Biochemist: A single tyrosine, on a loop beside a set of strands, is the only aromatic residue at this site on the peptidase propeptide and YPEB domain-containing protein from Rhodanobacteraceae.

The target is: MRHSTLLLAASLGLVLASNAFASDRPDPGKLTTKCLDKAAKKFDVKNDYIQLQPLKANEDESGYSIAGVANAGIDGNKAFTCQFDKKGGFTNLVPDAK

The starting minibinder is: QEFVSEEEVKELAKLSDDELREYFWKRFQAWAAEMAAEHGAEFAAGSEELLEGLQEYNAELKEAYRKVDEARKQ

Folding the sequences together gives this model.
């Protein structure tokens, strides 16, 4: 068999858009990427098994959150929420138990 | 409607663990996309409706895994 058929498009074209504003608002893309990383490690799964919702400001103004679902295989599809403080620092990943 | 039919369970029992997991993930994504299209973005944003539907979906999924596991032992 031929060995050169692996086409790995390692596109590292991550362009971090820095806001020039003096705003406290965190970059949604950075928080999304952080949440994805934390969820992948928490559930020991590839990013392909994680589905995230858009970043949301908490109603109590405590910070931000991202809801998501991870495929934990036989344990089911697990809902969770990534939590961030007002400055966009990751604080916790909380399972959404029912 | 059955989440998985008896015939489907027999075919799923032939899959590897990774293939089975991928099969059910694709089904979940299709279900979630259909629910979002029917109910709008509110359903997809960690709503109470999504969490309630997810709980029901997971119960069916866990039973499906149990049936497949039993079929693998035959």
């Amino acid at each position: 068999m031929r060995h050169s058929t692996l086409l790995l498009a390692a596109s590292l074209g991550l362009v971090l858009a820095s806001n020039a504003f003096a705003s406290d608002r965190p970059d949604p893309g950075k928080l999304t990427t952080k949440c994805l990383d934390k969820a992948a490690k928490k559930f020991d799964v590839k990013n392909d098994y994680i589905q995230l919702q858009p970043l949301k400001a908490n109603e109590d103004e405590s910070g931000y959150s991202i809801a998501g679902v991870a495929n934990a295989g036989i344990d089911g599809n697990k809902a969770f929420t990534c939590q961030f403080d007002k400055k966009g620092g990751f604080t916790n990943l909380v399972p959404d138990a029912k | 409607q059955e989440f998985v039919s008896e015939e489907e369970v027999k075919e799923l029992a032939k899959l590897s663990d990774d293939e089975l997991r991928e099969y059910f993930w694709k089904r979940f994504q299709a279900w979630a996309a259909e629910m979002a299209a029917e109910h709008g973005a509110e359903f997809a944003a960690g709503s109470e409706e999504l969490l309630e539907g997810l709980q029901e979906y997971n119960a069916e999924l866990k039973e499906a895994y149990r049936k497949v596991d039993e079929a693998r032992k035959q």

Structural biologist: That tyrosine is target Y49. The binder faces the site with helices 2 and 3 and the loop between them. Every structure and change in binding here is computed, and none is confirmed by measurement.

Biochemist: Each design makes substitutions in the best binder so far, the incumbent. How do F28->Q and A45->Y alter the interaction?

Structural biologist: It is predicted to diminish. In the loop, Y45 gains a hydrogen bond to target Q51, but on helix 2, Q28 gives up phenylalanine's packing against target V69 and N77. That loss may outweigh the gain, though neither substitution is isolated.

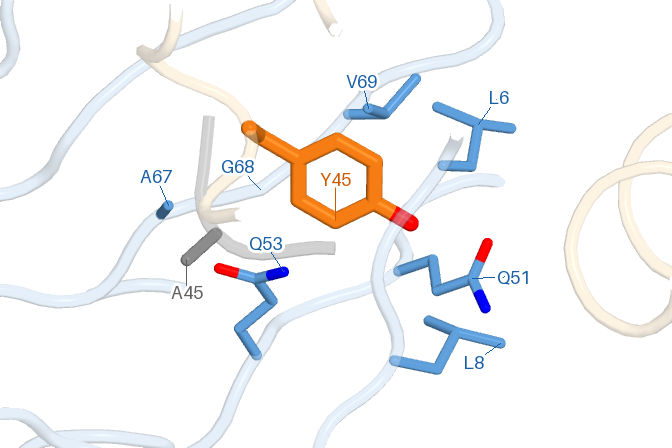
A45->Y near target Q51, Q53 and V69, old binder overlaid on the new pose, with the old side chain gray, the new orange and target residues blue. The close-ups each come from a single predicted structure, whose polar contacts are dashed; some don't hold up in repeat predictions, and the text doesn't count them.

Biochemist: Do R21->H and A44->Q leave binding intact?

Structural biologist: No, they impair predicted binding. H21 keeps target Y49 and N71 but loses G73, while Q44 trades a backbone hydrogen bond to target Q53 for packing. Either could be responsible.

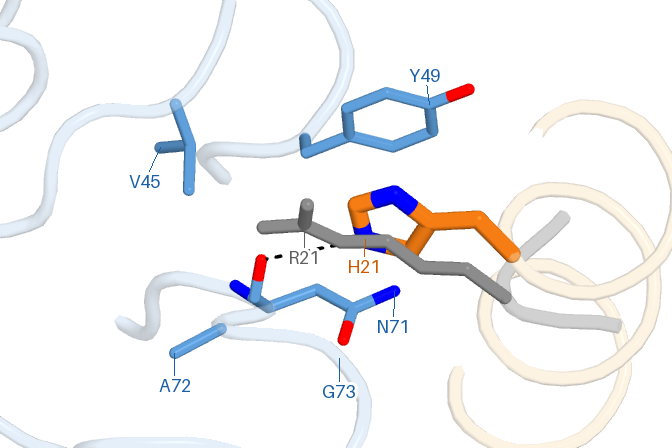
R21->H beside target Y49, N71 and G73.

Biochemist: Do W25->Q and N58->L give the target a stronger partner?

Structural biologist: No, a far weaker one is predicted, with no reliable placement. In the incumbent, W25 lies against target Y49, I50, N71 and N77, and N58 hydrogen-bonds to the backbone of target N77. Both helices probably lose an anchor.

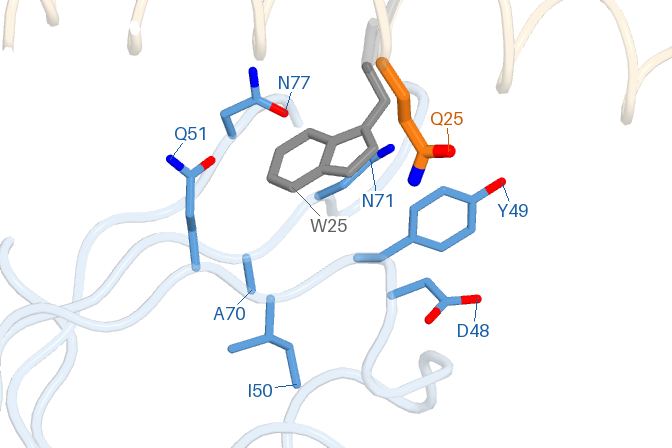
W25->Q overlaid on the earlier pose, near target D48, Y49 and N71.

Biochemist: Can L54->N out-bind the incumbent?

Structural biologist: No, it is expected to fall short. Leucine on helix 3 rests on target A79, whereas asparagine hydrogen-bonds to the backbone of target N77. The polar bond apparently does not repay the lost nonpolar contact.

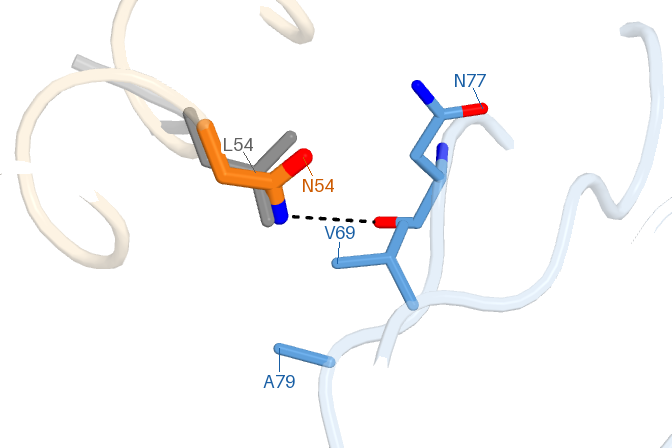
L54->N near target V69, N77 and A79.

Biochemist: What do R21->K and N58->M do to the interaction?

Structural biologist: They greatly diminish it in the prediction, and the pose is uncertain. Methionine lacks the amide suited to bonding with target N77, and lysine may not reproduce arginine's fit against target Y49 and G73. Their effects cannot be separated.

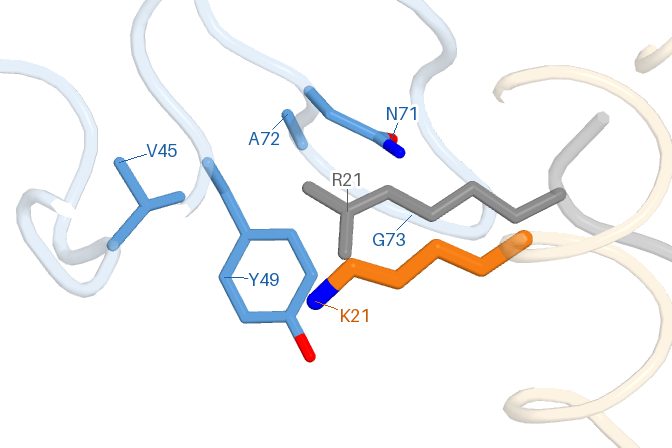
R21->K beside target Y49, N71 and G73.

Biochemist: Does binding survive Y57->S with N58->L?

Structural biologist: Modelled binding is severely impaired, with no trustworthy pose. Y57 only grazes target N77, so losing the N58 hydrogen bond is the likelier cause, although the tyrosine could also support the binder's fold.

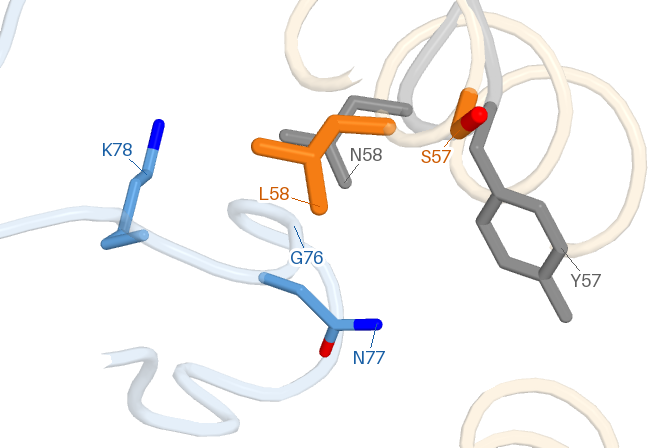
Y57->S and N58->L overlaid on the earlier pose, near target G76, N77 and K78.

Biochemist: Does W25->F make a stronger partner?

Structural biologist: No, a weaker one by prediction. Phenylalanine retains target Y49 and N71 but loses I50 and N77. Lacking the indole NH, it also drops tryptophan's hydrogen bond to the backbone of target D48. Aromatic character alone seems insufficient.

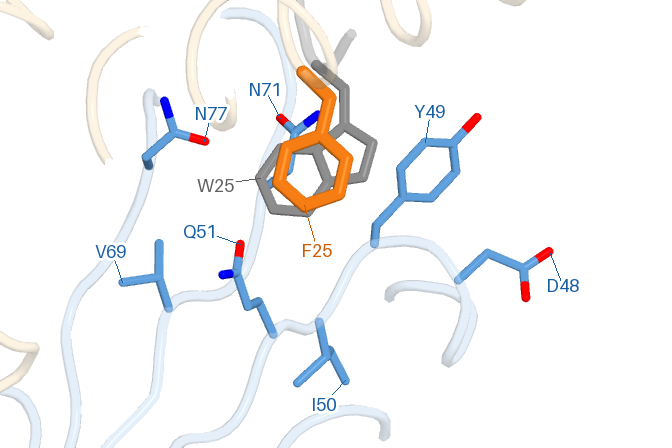
W25->F among target D48, Y49, I50, N71 and N77.

Biochemist: Can R21->Q out-bind the incumbent?

Structural biologist: Yes, it is predicted to, and it becomes the incumbent. Glutamine preserves arginine's contacts and adds packing on target N71, plus a hydrogen bond from its own backbone to that residue. Binder W25 also reaches target V69. The shorter, neutral side chain may let helix 2 sit more snugly.

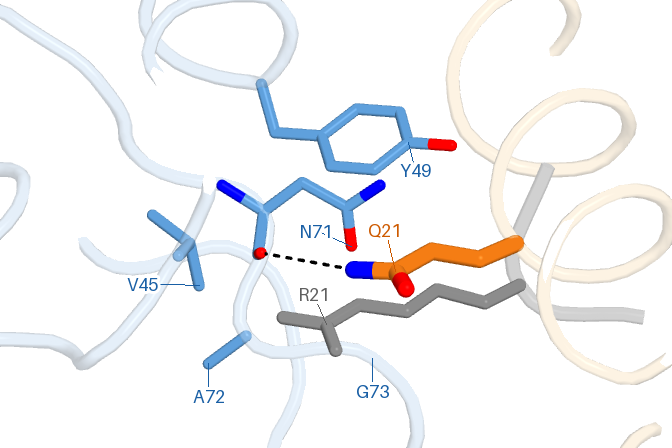
R21->Q beside target Y49, N71 and G73.

Biochemist: How does N58->T alone alter the interaction?

Structural biologist: The computed interaction is greatly diminished, and no dependable pose emerges. Asparagine lies against target G76 and bonds to the N77 backbone. Threonine is polar too, but shorter and branched, so the amide's reach and geometry probably matter.

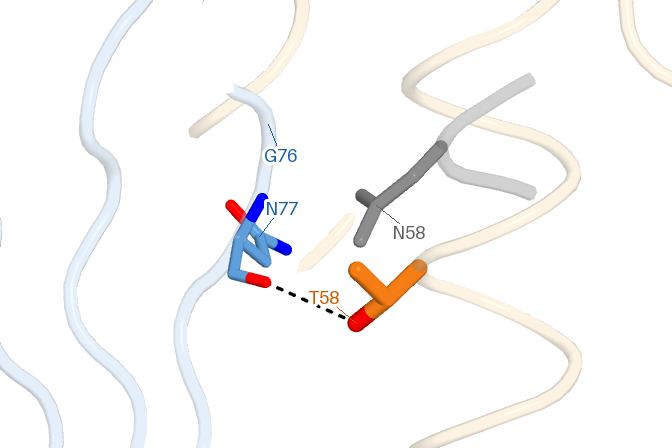
N58->T beside target G76 and N77.

Biochemist: Do Q21->R and Y65->M leave binding intact?

Structural biologist: No, predicted binding suffers badly. R21 still touches the same target residues, but M65 loses tyrosine's hold on target G73 and I74. The pose shifts and binder N58 leaves target G76, suggesting that the ring helps seat helix 3.

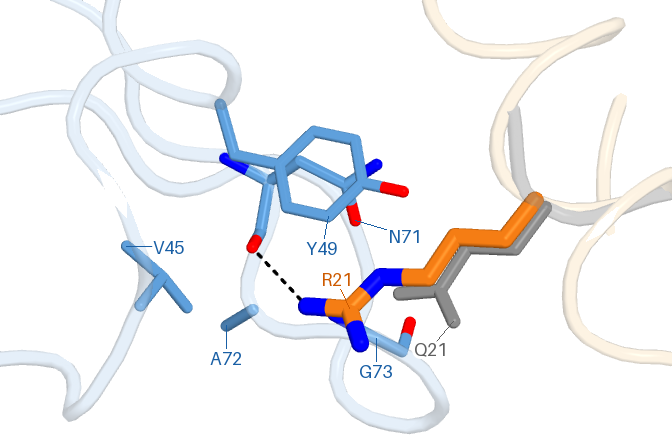
Q21->R near target Y49, N71 and G73, old binder overlaid on the new pose.

Biochemist: Is the F28->M design a stronger partner?

Structural biologist: No, it is modelled as far weaker. Methionine keeps target V69 but loses N77, as does binder W25. A flat ring seems to fill this space better than a flexible chain.

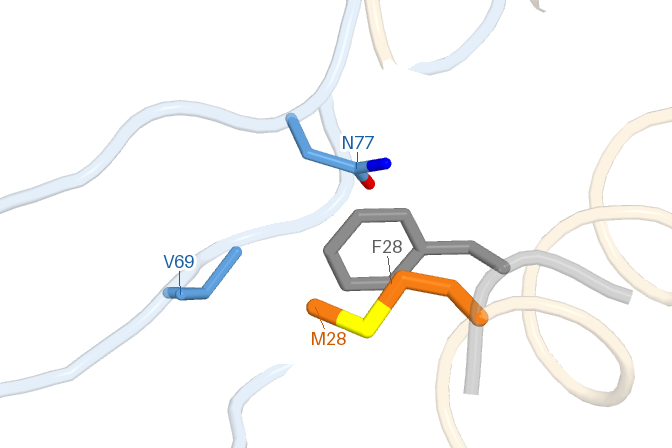
F28->M beside target V69 and N77.

Biochemist: Can S5->T with L50->F out-bind the incumbent?

Structural biologist: Yes, by a wide predicted margin, and both join Q21 in the new incumbent. F50 reaches target V69, where leucine has no lasting contact, and binder A44 gains packing on target Q53. Position 5 stays off the interface, so the larger nonpolar ring is the likelier contributor, though it is not isolated.

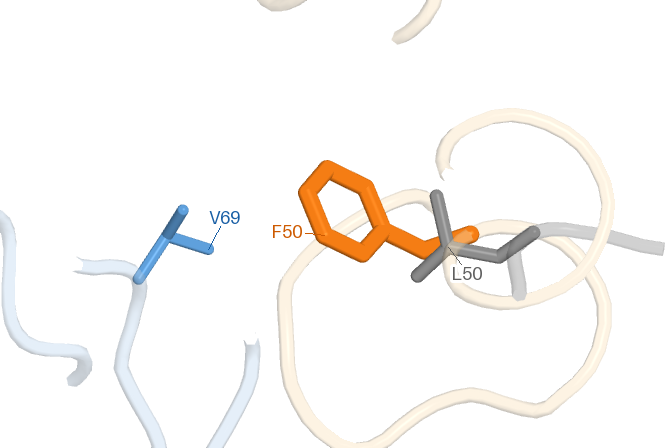
L50->F beside target V69.

Biochemist: How do K14->D and Q21->R alter the interaction?

Structural biologist: They leave it about the same in the prediction, so the incumbent stays. Position 14, on helix 1, makes no stable target contact. R21 loses one hydrogen bond to target N71 but preserves the packing, which may suffice.

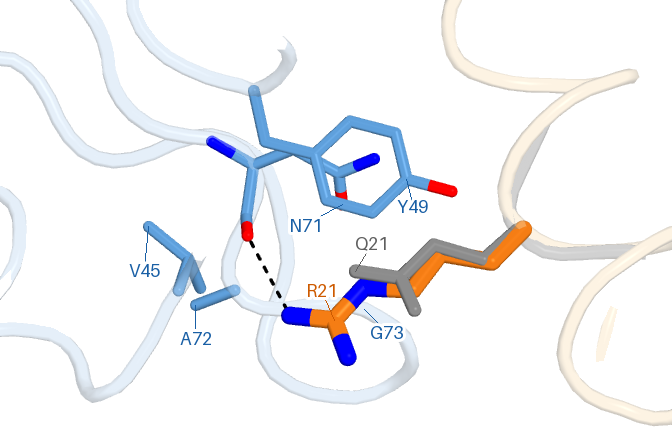
Q21->R beside target Y49, N71 and G73.

Biochemist: Do F28->H and K62->R preserve binding?

Structural biologist: No, computed binding drops steeply. R62 no longer holds a positive charge near target K78, as lysine does, which ought to help. H28 hydrogen-bonds to target N77 but abandons V69, so lost nonpolar packing is the more plausible cause.

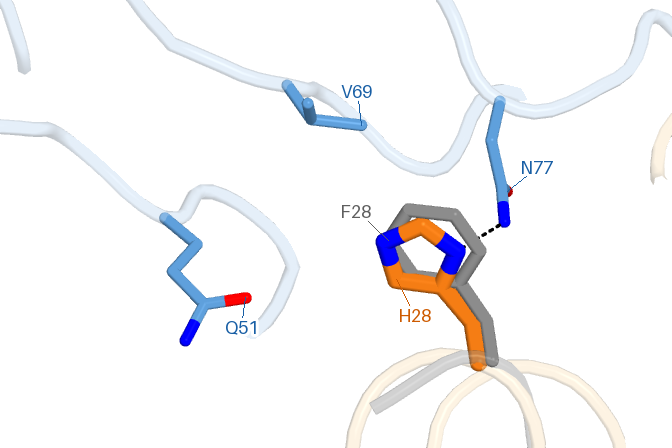
F28->H near target Q51, V69 and N77.

Biochemist: Do A45->L and L51->Y give the target a stronger partner?

Structural biologist: No, a much weaker one is expected. L45 adds contact with target Q53, and Y51 adds target A79 and a hydrogen bond to D96. Yet binder F50 comes off target V69, so the extra bulk may displace a more valuable contact.

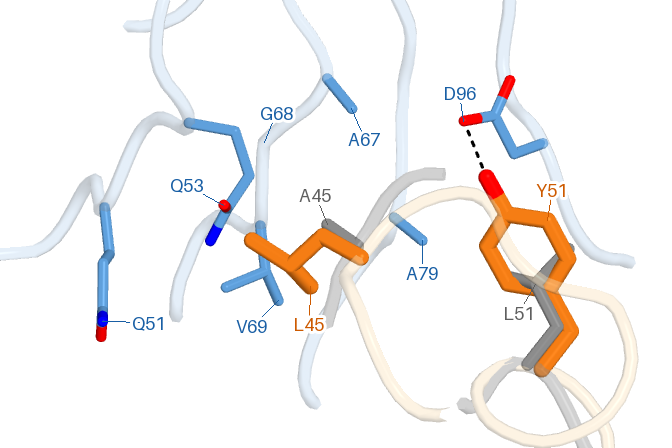
A45->L and L51->Y near target Q53, V69, A79 and D96.

Biochemist: Can A45->S with F50->R beat the incumbent?

Structural biologist: No, its predicted binding falls far short. Serine loses alanine's packing on target A67 and G68, and arginine merely brushes target V69. Both put polar groups by a nonpolar patch, which probably suits neither.

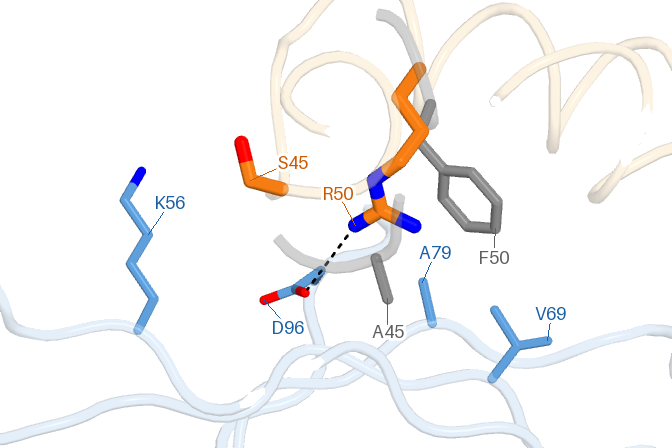
A45->S and F50->R with target K56, V69, A79 and D96, old binder overlaid on the new pose.

Biochemist: What does Y65->H do to the interaction?

Structural biologist: It diminishes the modelled interaction. Histidine keeps target I74 but loses G73. Glycine leaves its backbone exposed, and the larger tyrosine presumably covers that surface better.

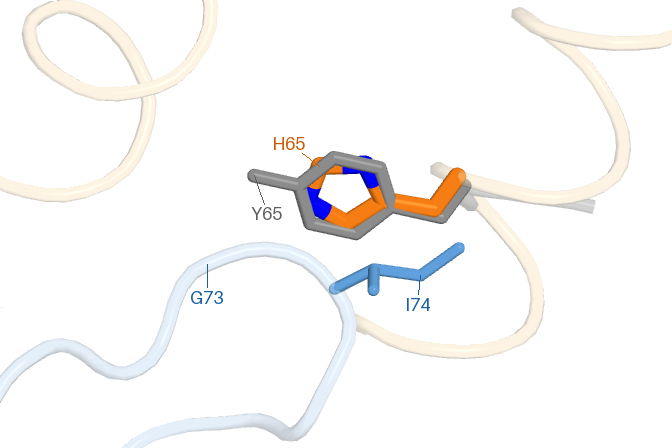
Y65->H beside target G73 and I74.

Biochemist: Does Q21->R by itself leave binding intact?

Structural biologist: Yes, predicted binding is essentially untouched, and the incumbent keeps Q21. Arginine retains target Y49, G73 and the bond to the N71 backbone, but loses the other N71 contacts. The contacts do not explain why glutamine's earlier advantage disappears alongside T5 and F50.

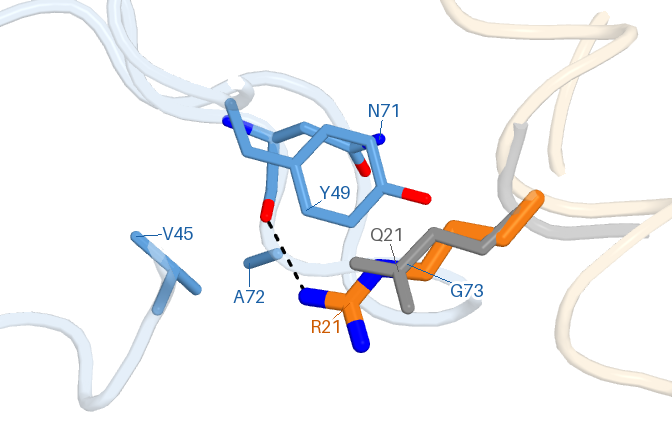
Q21->R near target Y49, N71 and G73.

Biochemist: Can W25->R out-bind the incumbent?

Structural biologist: No, it is predicted to fall short. Arginine keeps the bond to the target D48 backbone but loses I50, Q51 and N77, while binder Q21 and N58 also shed contacts. The hydrogen bond seems insufficient without the broad ring.

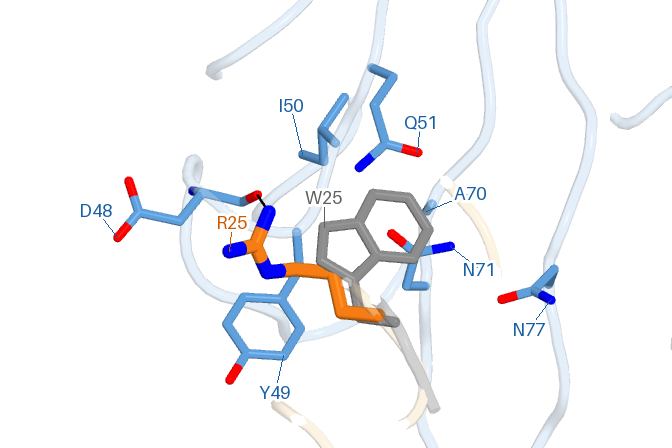
W25->R among target D48, Y49, I50, Q51, N71 and N77.

Biochemist: Which design is best overall?

Structural biologist: The one carrying S5->T, R21->Q and L50->F. It is predicted to bind far better than the start, with a confidently modelled interface.

Its sequence is: QEFVTEEEVKELAKLSDDELQEYFWKRFQAWAAEMAAEHGAEFAAGSEEFLEGLQEYNAELKEAYRKVDEARKQ

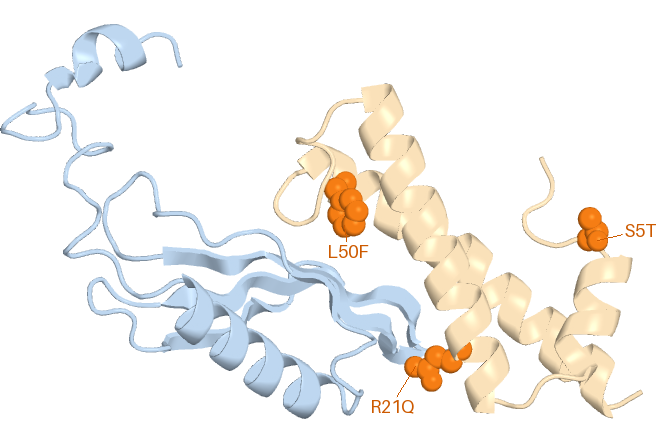
The final complex, target pale blue and binder pale orange, with S5->T, R21->Q and L50->F as orange spheres.

Biochemist: What does this target want from a binder?

Structural biologist: The predictions favor aromatic packing combined with hydrogen bonds to the target's backbone. On helix 2, they favor W25 against target Y49 and bonded to D48, and F28 across target V69 and N77. Position 21 takes glutamine beside target N71, with arginine comparable in the final design.

On helix 3, they favor F50 on target V69, nonpolar L54 on target A79, Y65 over target G73 and I74, and especially N58 bonded to the backbone of target N77. Every design replacing that asparagine has far weaker predicted binding.

They argue against smaller, flexible or more polar replacements for the rings, and against trading nonpolar packing for a hydrogen bond. Keeping A44 and A45 small and avoiding extra bulk at binder position 51 also looks preferable, though that rests on paired substitutions.